Q: A cysteine lies in this site, the first of the Cys-x-x-Cys motif typical of thioredoxin-like proteins. It belongs to our target, a TlpA-like thiol:disulfide interchange protein from Lysinibacillus.

The target sequence: MIDNNLRFLKRLEPLQIGDFLNNGTVDSISDVKLYEYIDDYLLVFFFSTACSGCLPVIEALKDFIDKRPNANTIVLFDSPTENVEFLKEYYSNKTTVYQMKHRDMEKVFNVSATPSIFLLNSVGQILFTQIGHHGKTFDQIEKLLLSIVSEKEV

The starting minibinder, 93 residues long: NEDAGAAFVLFKFSIKARGDEGNEITVNILFAVLRATPESARLRYVKPRGGVLDISEEKKARIQQIAREFFRENGIVDDTSELHRRLREFINQ

Computed backbone of the complex, before any changes:
């Protein structure tokens, strides 16, 4: 008999810098897992049409991708399939977008809020994380990416 | 469009238009519309498909204004055929 108190001992604390974002399945059709998208880094975005605060981040990501079309990004989007396709077109197919229900964001990735942003290093460890919309977010991300690229090239 | 729990809704329109080379093309237009303030609808893209059509920033601003006027009059509704008609008329003038 599984003890219900033991089930809740895994606290649903927000993920922090230094934690690992779980190597969960991002597309059940292809059975592809998140870490397959990591190279030197991966930017991971959790969005939902249930969250109006997601719109500013969705837009800021568009501006970021336009300036950095080779940035390694993935979007996990809680919305009907047609909206996933609209978002792919919005990003000019320069970022991966998968449908993901909010429940699976919680269950698989321990992500309970949208928008949520993660920058992962080569092994899936969180270098940056943020919940919500902030005007300086992509400036901070860009500084971190420059650091990663500079170290690799040495 | 049909997500009753959504805080925003995406509306896409596919409009037949005459391209710069005289050929028939399709112009895809996407709006993001907040359920709480539909009159502040935001144009996300205007993308010609099947040919070339130069769409100025002034035209994009007018497209956004047409959508905002429609949603101010109607809110978020299932039948957007009048908005489609207004967009088609503007793009083809």
């Amino acid at each position: 008999m599984i003890d219900n108190n033991l089930r809740f001992l895994k606290r649903l604390e927000p993920l922090q810098i230094g934690d690992f974002l779980n190597n969960g399945t991002v597309d059940s059709i292809s059975d592809v897992k998140l870490y397959e998208y990591i190279d030197d880094y991966l930017l991971v975005f959790f969005f939902s049409t249930a969250c109006s605060g997601c719109l500013p981040v969705i837009e800021a990501l568009k501006d970021f991708i336009d300036k950095r079309p080779n940035a390694n990004t993935i979007v996990l989007f809680d919305s009907p399939t047609e909206n996933v396709e609209f978002l792919k077109e919005y990003y000019s197919n320069k970022t991966t977008v998968y449908q993901m229900k909010h429940r699976d964001m919680e269950k698989v990735f321990n992500v309970s809020a949208t928008p949520s942003i993660f920058l992962l290093n080569s092994v899936g460890q969180i270098l940056f994380t943020q919940i919500g919309h902030h005007g300086k977010t992509f400036d901070q991300i860009e500084k971190l990416l420059l650091s990663i690229v500079s170290e690799k090239e040495v | 469009n049909e997500d009753a729990g959504a805080a925003f809704v995406l509306f896409k329109f596919s409009i037949k238009a005459r391209g710069d080379e005289g050929n028939e093309i399709t112009v895809n237009i996407l709006f993001a519309v907040l359920r709480a303030t539909p009159e502040s609808a935001r144009l996300r893209y205007v993308k010609p498909r099947g040919g070339v059509l130069d769409i100025s920033e002034e035209k994009k601003a007018r497209i956004q204004q047409i959508a905002r006027e429609f949603f101010r009059e109607n809110g978020i509704v299932d039948d957007t055929s009048e908005l489609h008609r207004r967009l088609r008329e503007f793009i083809n003038q």

How do they meet?

A: A binder loop and three strands lie against the target's loop around Cys51 and the helices bearing Leu55, Glu59, Phe86 and Glu89. All structures and binding outcomes here are computational estimates, and none has been measured.

Q: Does changing the binder's Phe8 to Thr improve predicted binding?

A: No, it makes it far worse. Phe8, on the first strand, rests against the target's Ser48, Thr49, Cys51 and Leu55, and its backbone hydrogen-bonds to Thr49. The variant has no reliable placement, probably because threonine is too small and polar to replace the ring.

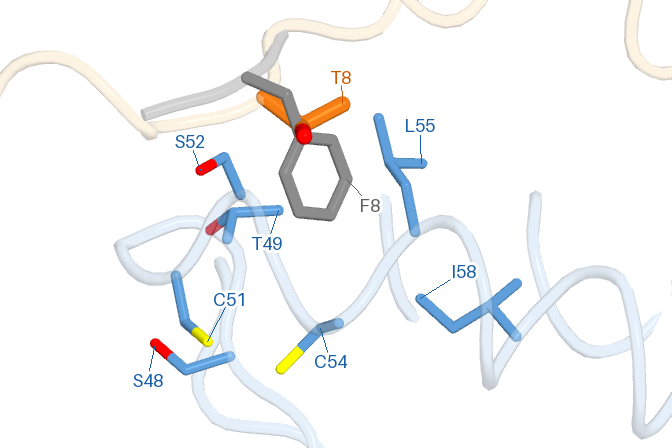
Phe8 to Thr, overlaid on the earlier pose near target Thr49, Cys51 and Leu55, with the old side chain gray, the new one orange and target residues blue. Throughout, dashed lines are the polar contacts of just the one model drawn; some don't hold up in repeat predictions, and the text doesn't count them.

Q: With Asn28 to Gln and Tyr45 to Phe together, is the binder predicted to be stronger than the running best, or weaker?

A: Much weaker. Asn28, on the second strand, only grazes the target's Glu89. Tyr45, on the third, hydrogen-bonds to Glu89 and lies against it and Tyr90. Phenylalanine lacks the hydroxyl for that bond, but the variant's pose is uncertain, and this step cannot separate the substitutions.

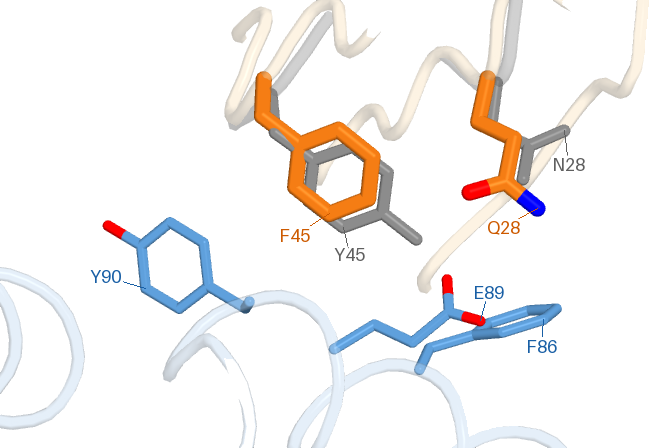
Asn28 to Gln and Tyr45 to Phe, with target Phe86, Glu89 and Tyr90.

Q: Tell me whether Lys12 to Glu affects binding.

A: It seems to: predicted binding weakens sharply. Lys12, on the first strand, lies against the target's Phe86 and forms a salt bridge with Glu89. Glutamate would put like charges together, which may explain why no dependable pose emerges.

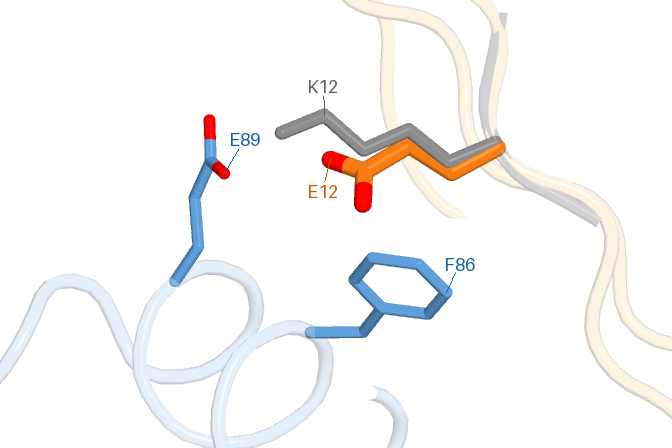
Lys12 to Glu, overlaid on the earlier pose beside target Phe86 and Glu89.

Q: Would swapping the running best for the Lys12 to Met variant improve our hit?

A: No, a large predicted setback, with no trustworthy pose. Methionine is long and flexible like lysine, but uncharged, so simply losing the salt bridge appears costly.

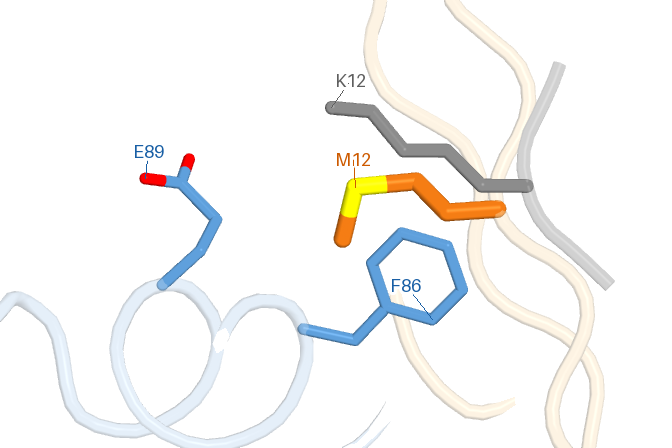
Lys12 to Met, with target Phe86 and Glu89.

Q: Does Asn28 to His improve binding?

A: No, it is predicted to be roughly neutral. Histidine turns a glancing contact with the target's Glu89 into a hydrogen bond, perhaps worth little where water competes for the carboxylate. The starting design remains the running best.

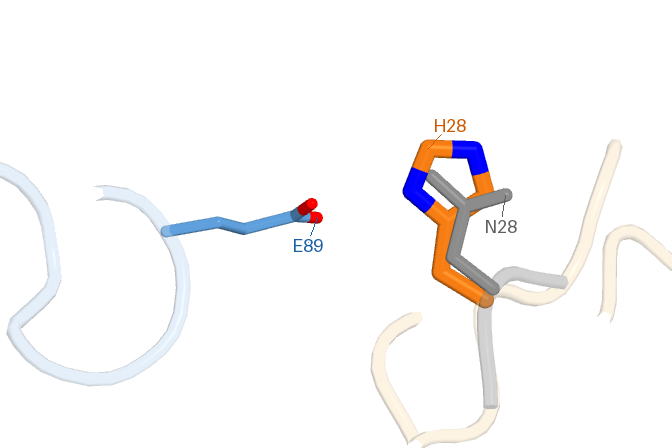
Asn28 to His, with target Glu89.

Q: Which describes Lys12 to Ile combined with Asn28 to Leu: a stronger binder or a weaker one?

A: A far weaker one, by prediction, and its placement is unresolved. Neither side chain can offer the target's Glu89 a charge or hydrogen bond. Losing lysine could be enough, though neither substitution is isolated.

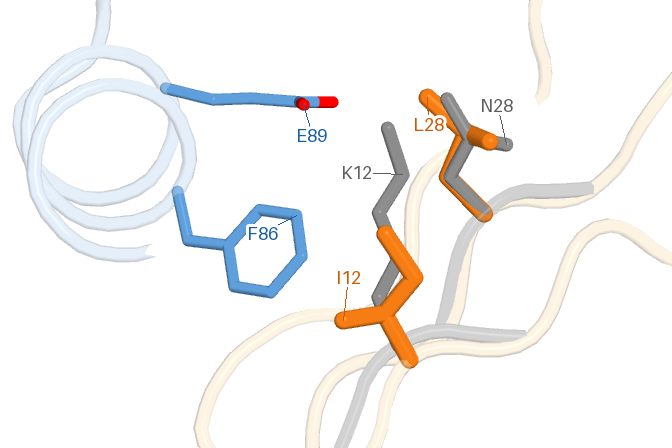
Lys12 to Ile and Asn28 to Leu, overlaid on the earlier pose near target Phe86 and Glu89.

Q: Tell me whether Lys12 to Phe makes a difference.

A: It seems to: computed binding falls steeply. A ring might stack on the target's Phe86, but no convincing complex appears. Every replacement for Lys12 so far removes the positive charge beside Glu89, the likely common cause.

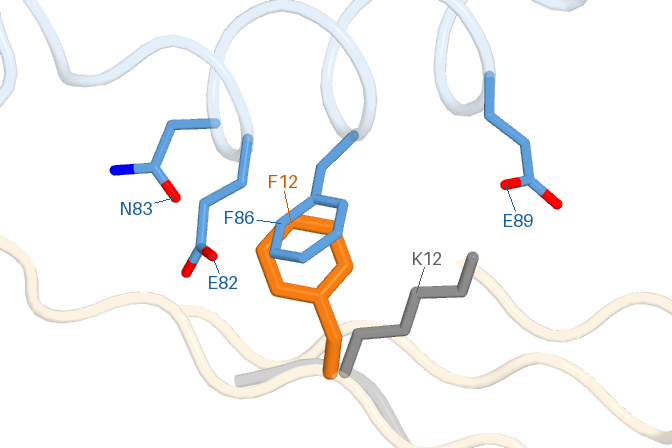
Lys12 to Phe, overlaid on the earlier pose among target Glu82, Asn83, Phe86 and Glu89.

Q: Would taking Asp3 to Leu along with Leu10 to Gln improve our hit?

A: No, a major predicted setback, leaving the pose in doubt. Asp3, in a loop, just brushes the target's Pro80, while Leu10, on the first strand, sits against Asn83 and Phe86. A polar amide beside that ring is the likelier problem, but the effects are not separated.

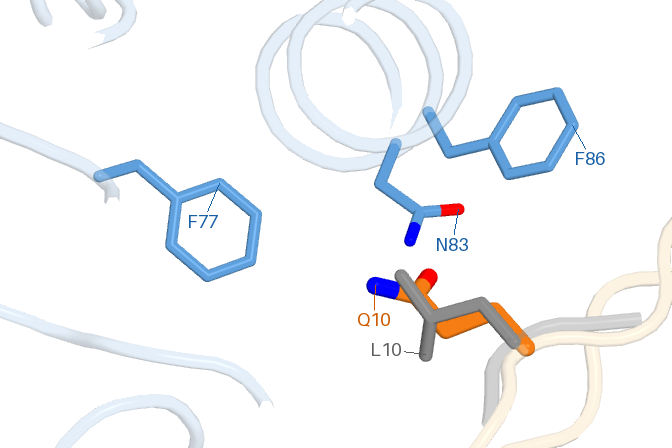
Leu10 to Gln, overlaid on the earlier pose near target Phe77, Asn83 and Phe86.

Q: Does Ala7 to Lys improve binding?

A: No, predicted binding is far worse. Ala7, in a loop, nestles against the target's Ala50, Cys51 and Ser52, with a backbone hydrogen bond to Thr49. The variant finds no clear placement, plausibly because a long, charged side chain crowds this close approach.

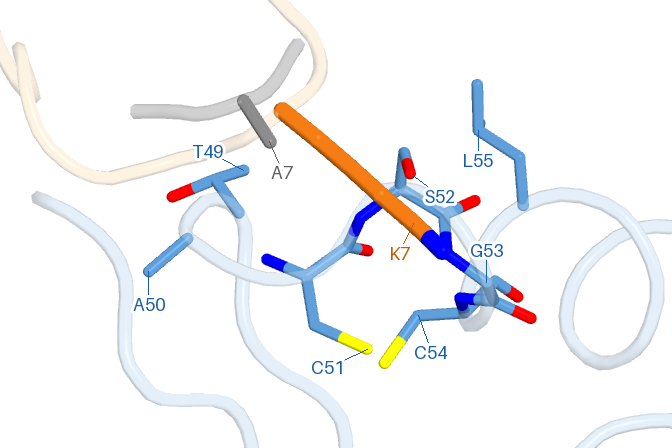
Ala7 to Lys, overlaid on the earlier pose beside target residues Thr49 through Leu55.

Q: Is a variant with Asn28 to His and Leu34 to Met stronger or weaker than the running best?

A: Stronger, the prediction says, so both substitutions carry forward. His28 hydrogen-bonds to the target's Glu89 and leans against it. Met34, on the second strand, touches Ser52 and Leu55 as leucine does. Histidine alone is neutral, which points to methionine or the combination.

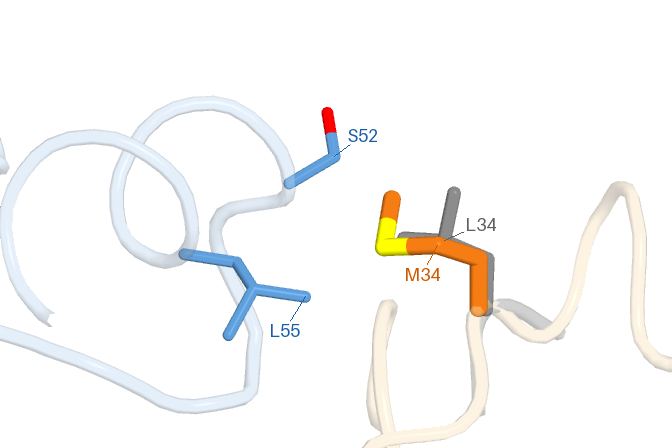
Leu34 to Met, with target Ser52 and Leu55.

Q: Tell me whether Leu10 to His affects binding.

A: It seems to: modelled binding weakens greatly, and the pose becomes unreliable. Leucine's contact with the target's Asn83 and Phe86 apparently needs a nonpolar side chain, which also fits the glutamine result.

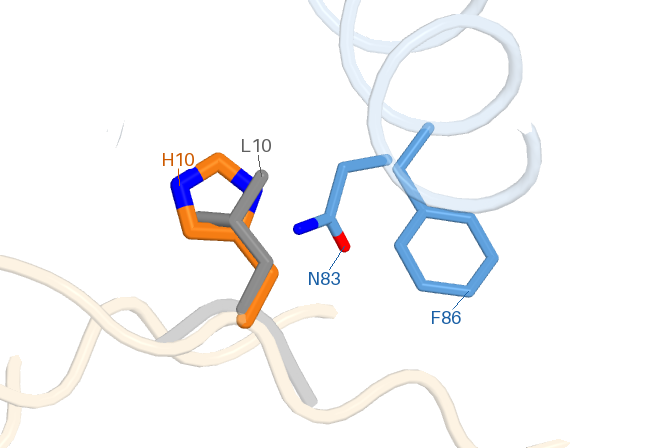
Leu10 to His, overlaid on the earlier pose near target Asn83 and Phe86.

Q: Would adding Tyr45 to Phe to the running best improve our hit?

A: Yes, a predicted improvement, and it is kept. The ring still lies against the target's Glu89 and Tyr90 but gives up its hydrogen bond. With His28 bonding to Glu89, the hydroxyl may be dispensable. The earlier loss with this substitution could reflect Gln28 or the different background.

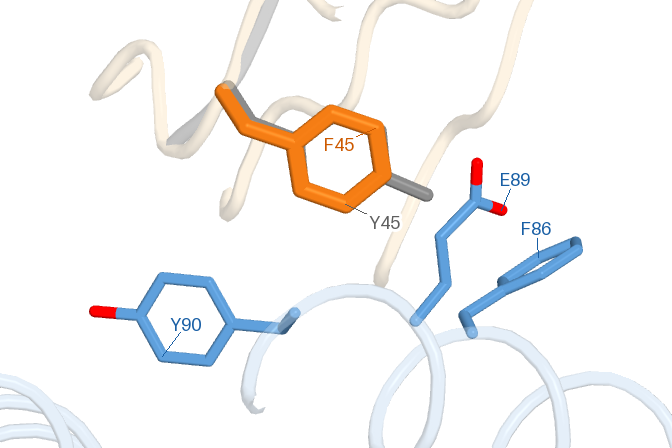
Tyr45 to Phe, with target Phe86, Glu89 and Tyr90.

Q: Does returning Met34 to Leu improve binding?

A: No, it makes predicted binding worse, so methionine stays, its contribution now isolated. Both residues touch the target's Ser52 and Leu55, so the contacts don't explain the difference. The unbranched, flexible chain may simply fit better.

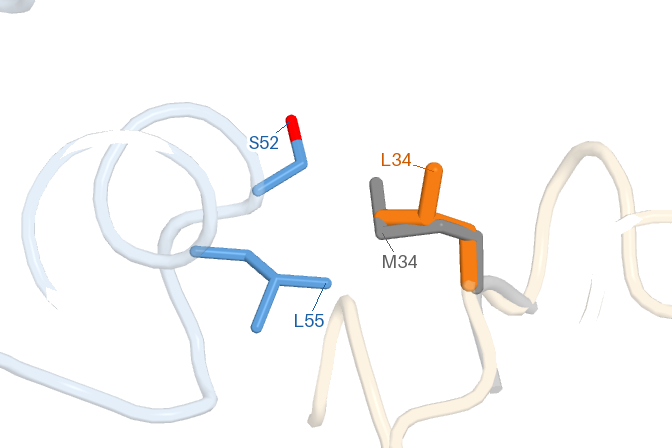
Met34 to Leu, with target Ser52 and Leu55.

Q: Which describes the Arg49 to Lys variant: stronger or weaker?

A: Neither; it is expected to bind about equally, and arginine stays. Both form a salt bridge from the third strand to the target's Glu89, suggesting that either positive group serves.

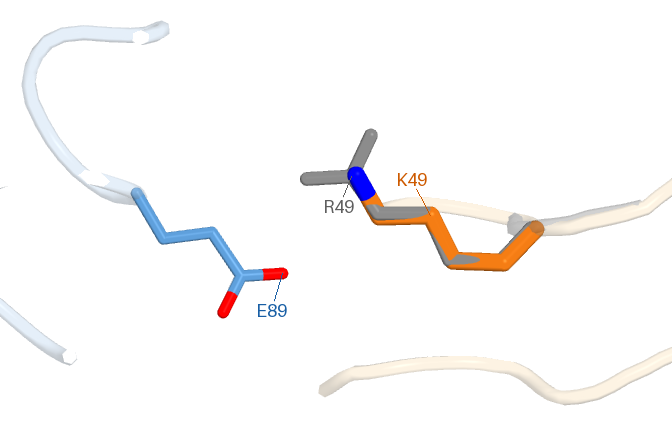
Arg49 to Lys, with target Glu89.

Q: Tell me whether Arg44 to Leu affects binding.

A: It seems to: predicted binding improves greatly, and this becomes the running best. Arg44, on the third strand, lies against the target's Glu59 and Tyr90 and forms a salt bridge with Glu59. Leucine loses the bridge but keeps both neighbours. A compact nonpolar group may suit Tyr90 better, while the binder's Arg42 still pairs with Glu59.

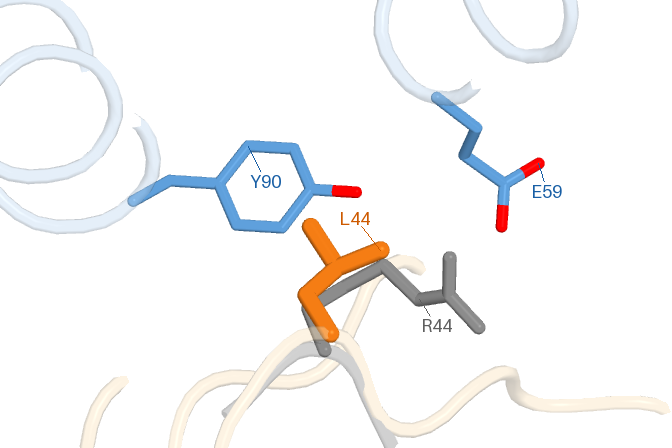
Arg44 to Leu, with target Glu59 and Tyr90.

Q: Which design comes out best overall?

A: The one combining Asn28 to His, Leu34 to Met, Arg44 to Leu and Tyr45 to Phe. Its interface is confidently modelled, and its predicted binding is far better than the starting design's.

Its sequence: NEDAGAAFVLFKFSIKARGDEGNEITVHILFAVMRATPESARLLFVKPRGGVLDISEEKKARIQQIAREFFRENGIVDDTSELHRRLREFINQ

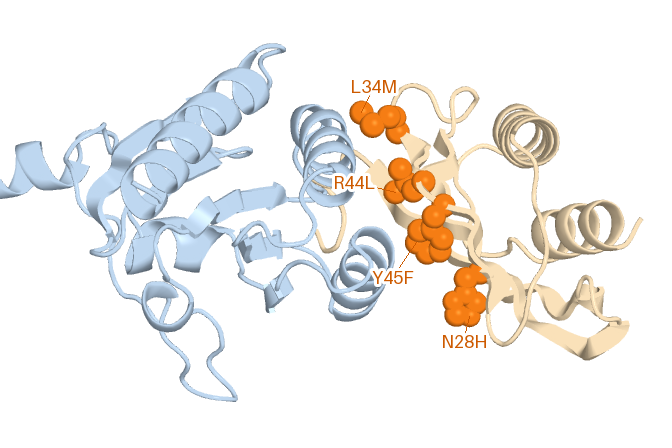
The whole final complex, with the target pale blue, the binder pale orange and side chains that differ from the start as orange spheres.

Q: What does this target want from a binder?

A: At the target's cysteine loop, the predictions favor a small residue at binder position 7 and a large ring at 8, both with backbone bonds to Thr49. They favor nonpolar side chains nearby: Met34 against the target's Leu55, Leu10 against Phe86, and Leu44 and Phe45 against Tyr90.

The target's Glu89 appears to need the binder's Lys12, accepts arginine or lysine at 49, and takes a hydrogen bond from His28 that gains little alone. The predictions argue against removing the charge at 12, enlarging 7 to lysine, or putting polar residues at 8 or 10. Polar contacts are not all worth keeping, though: at 44 and 45, the favored side chains give them up and retain the packing.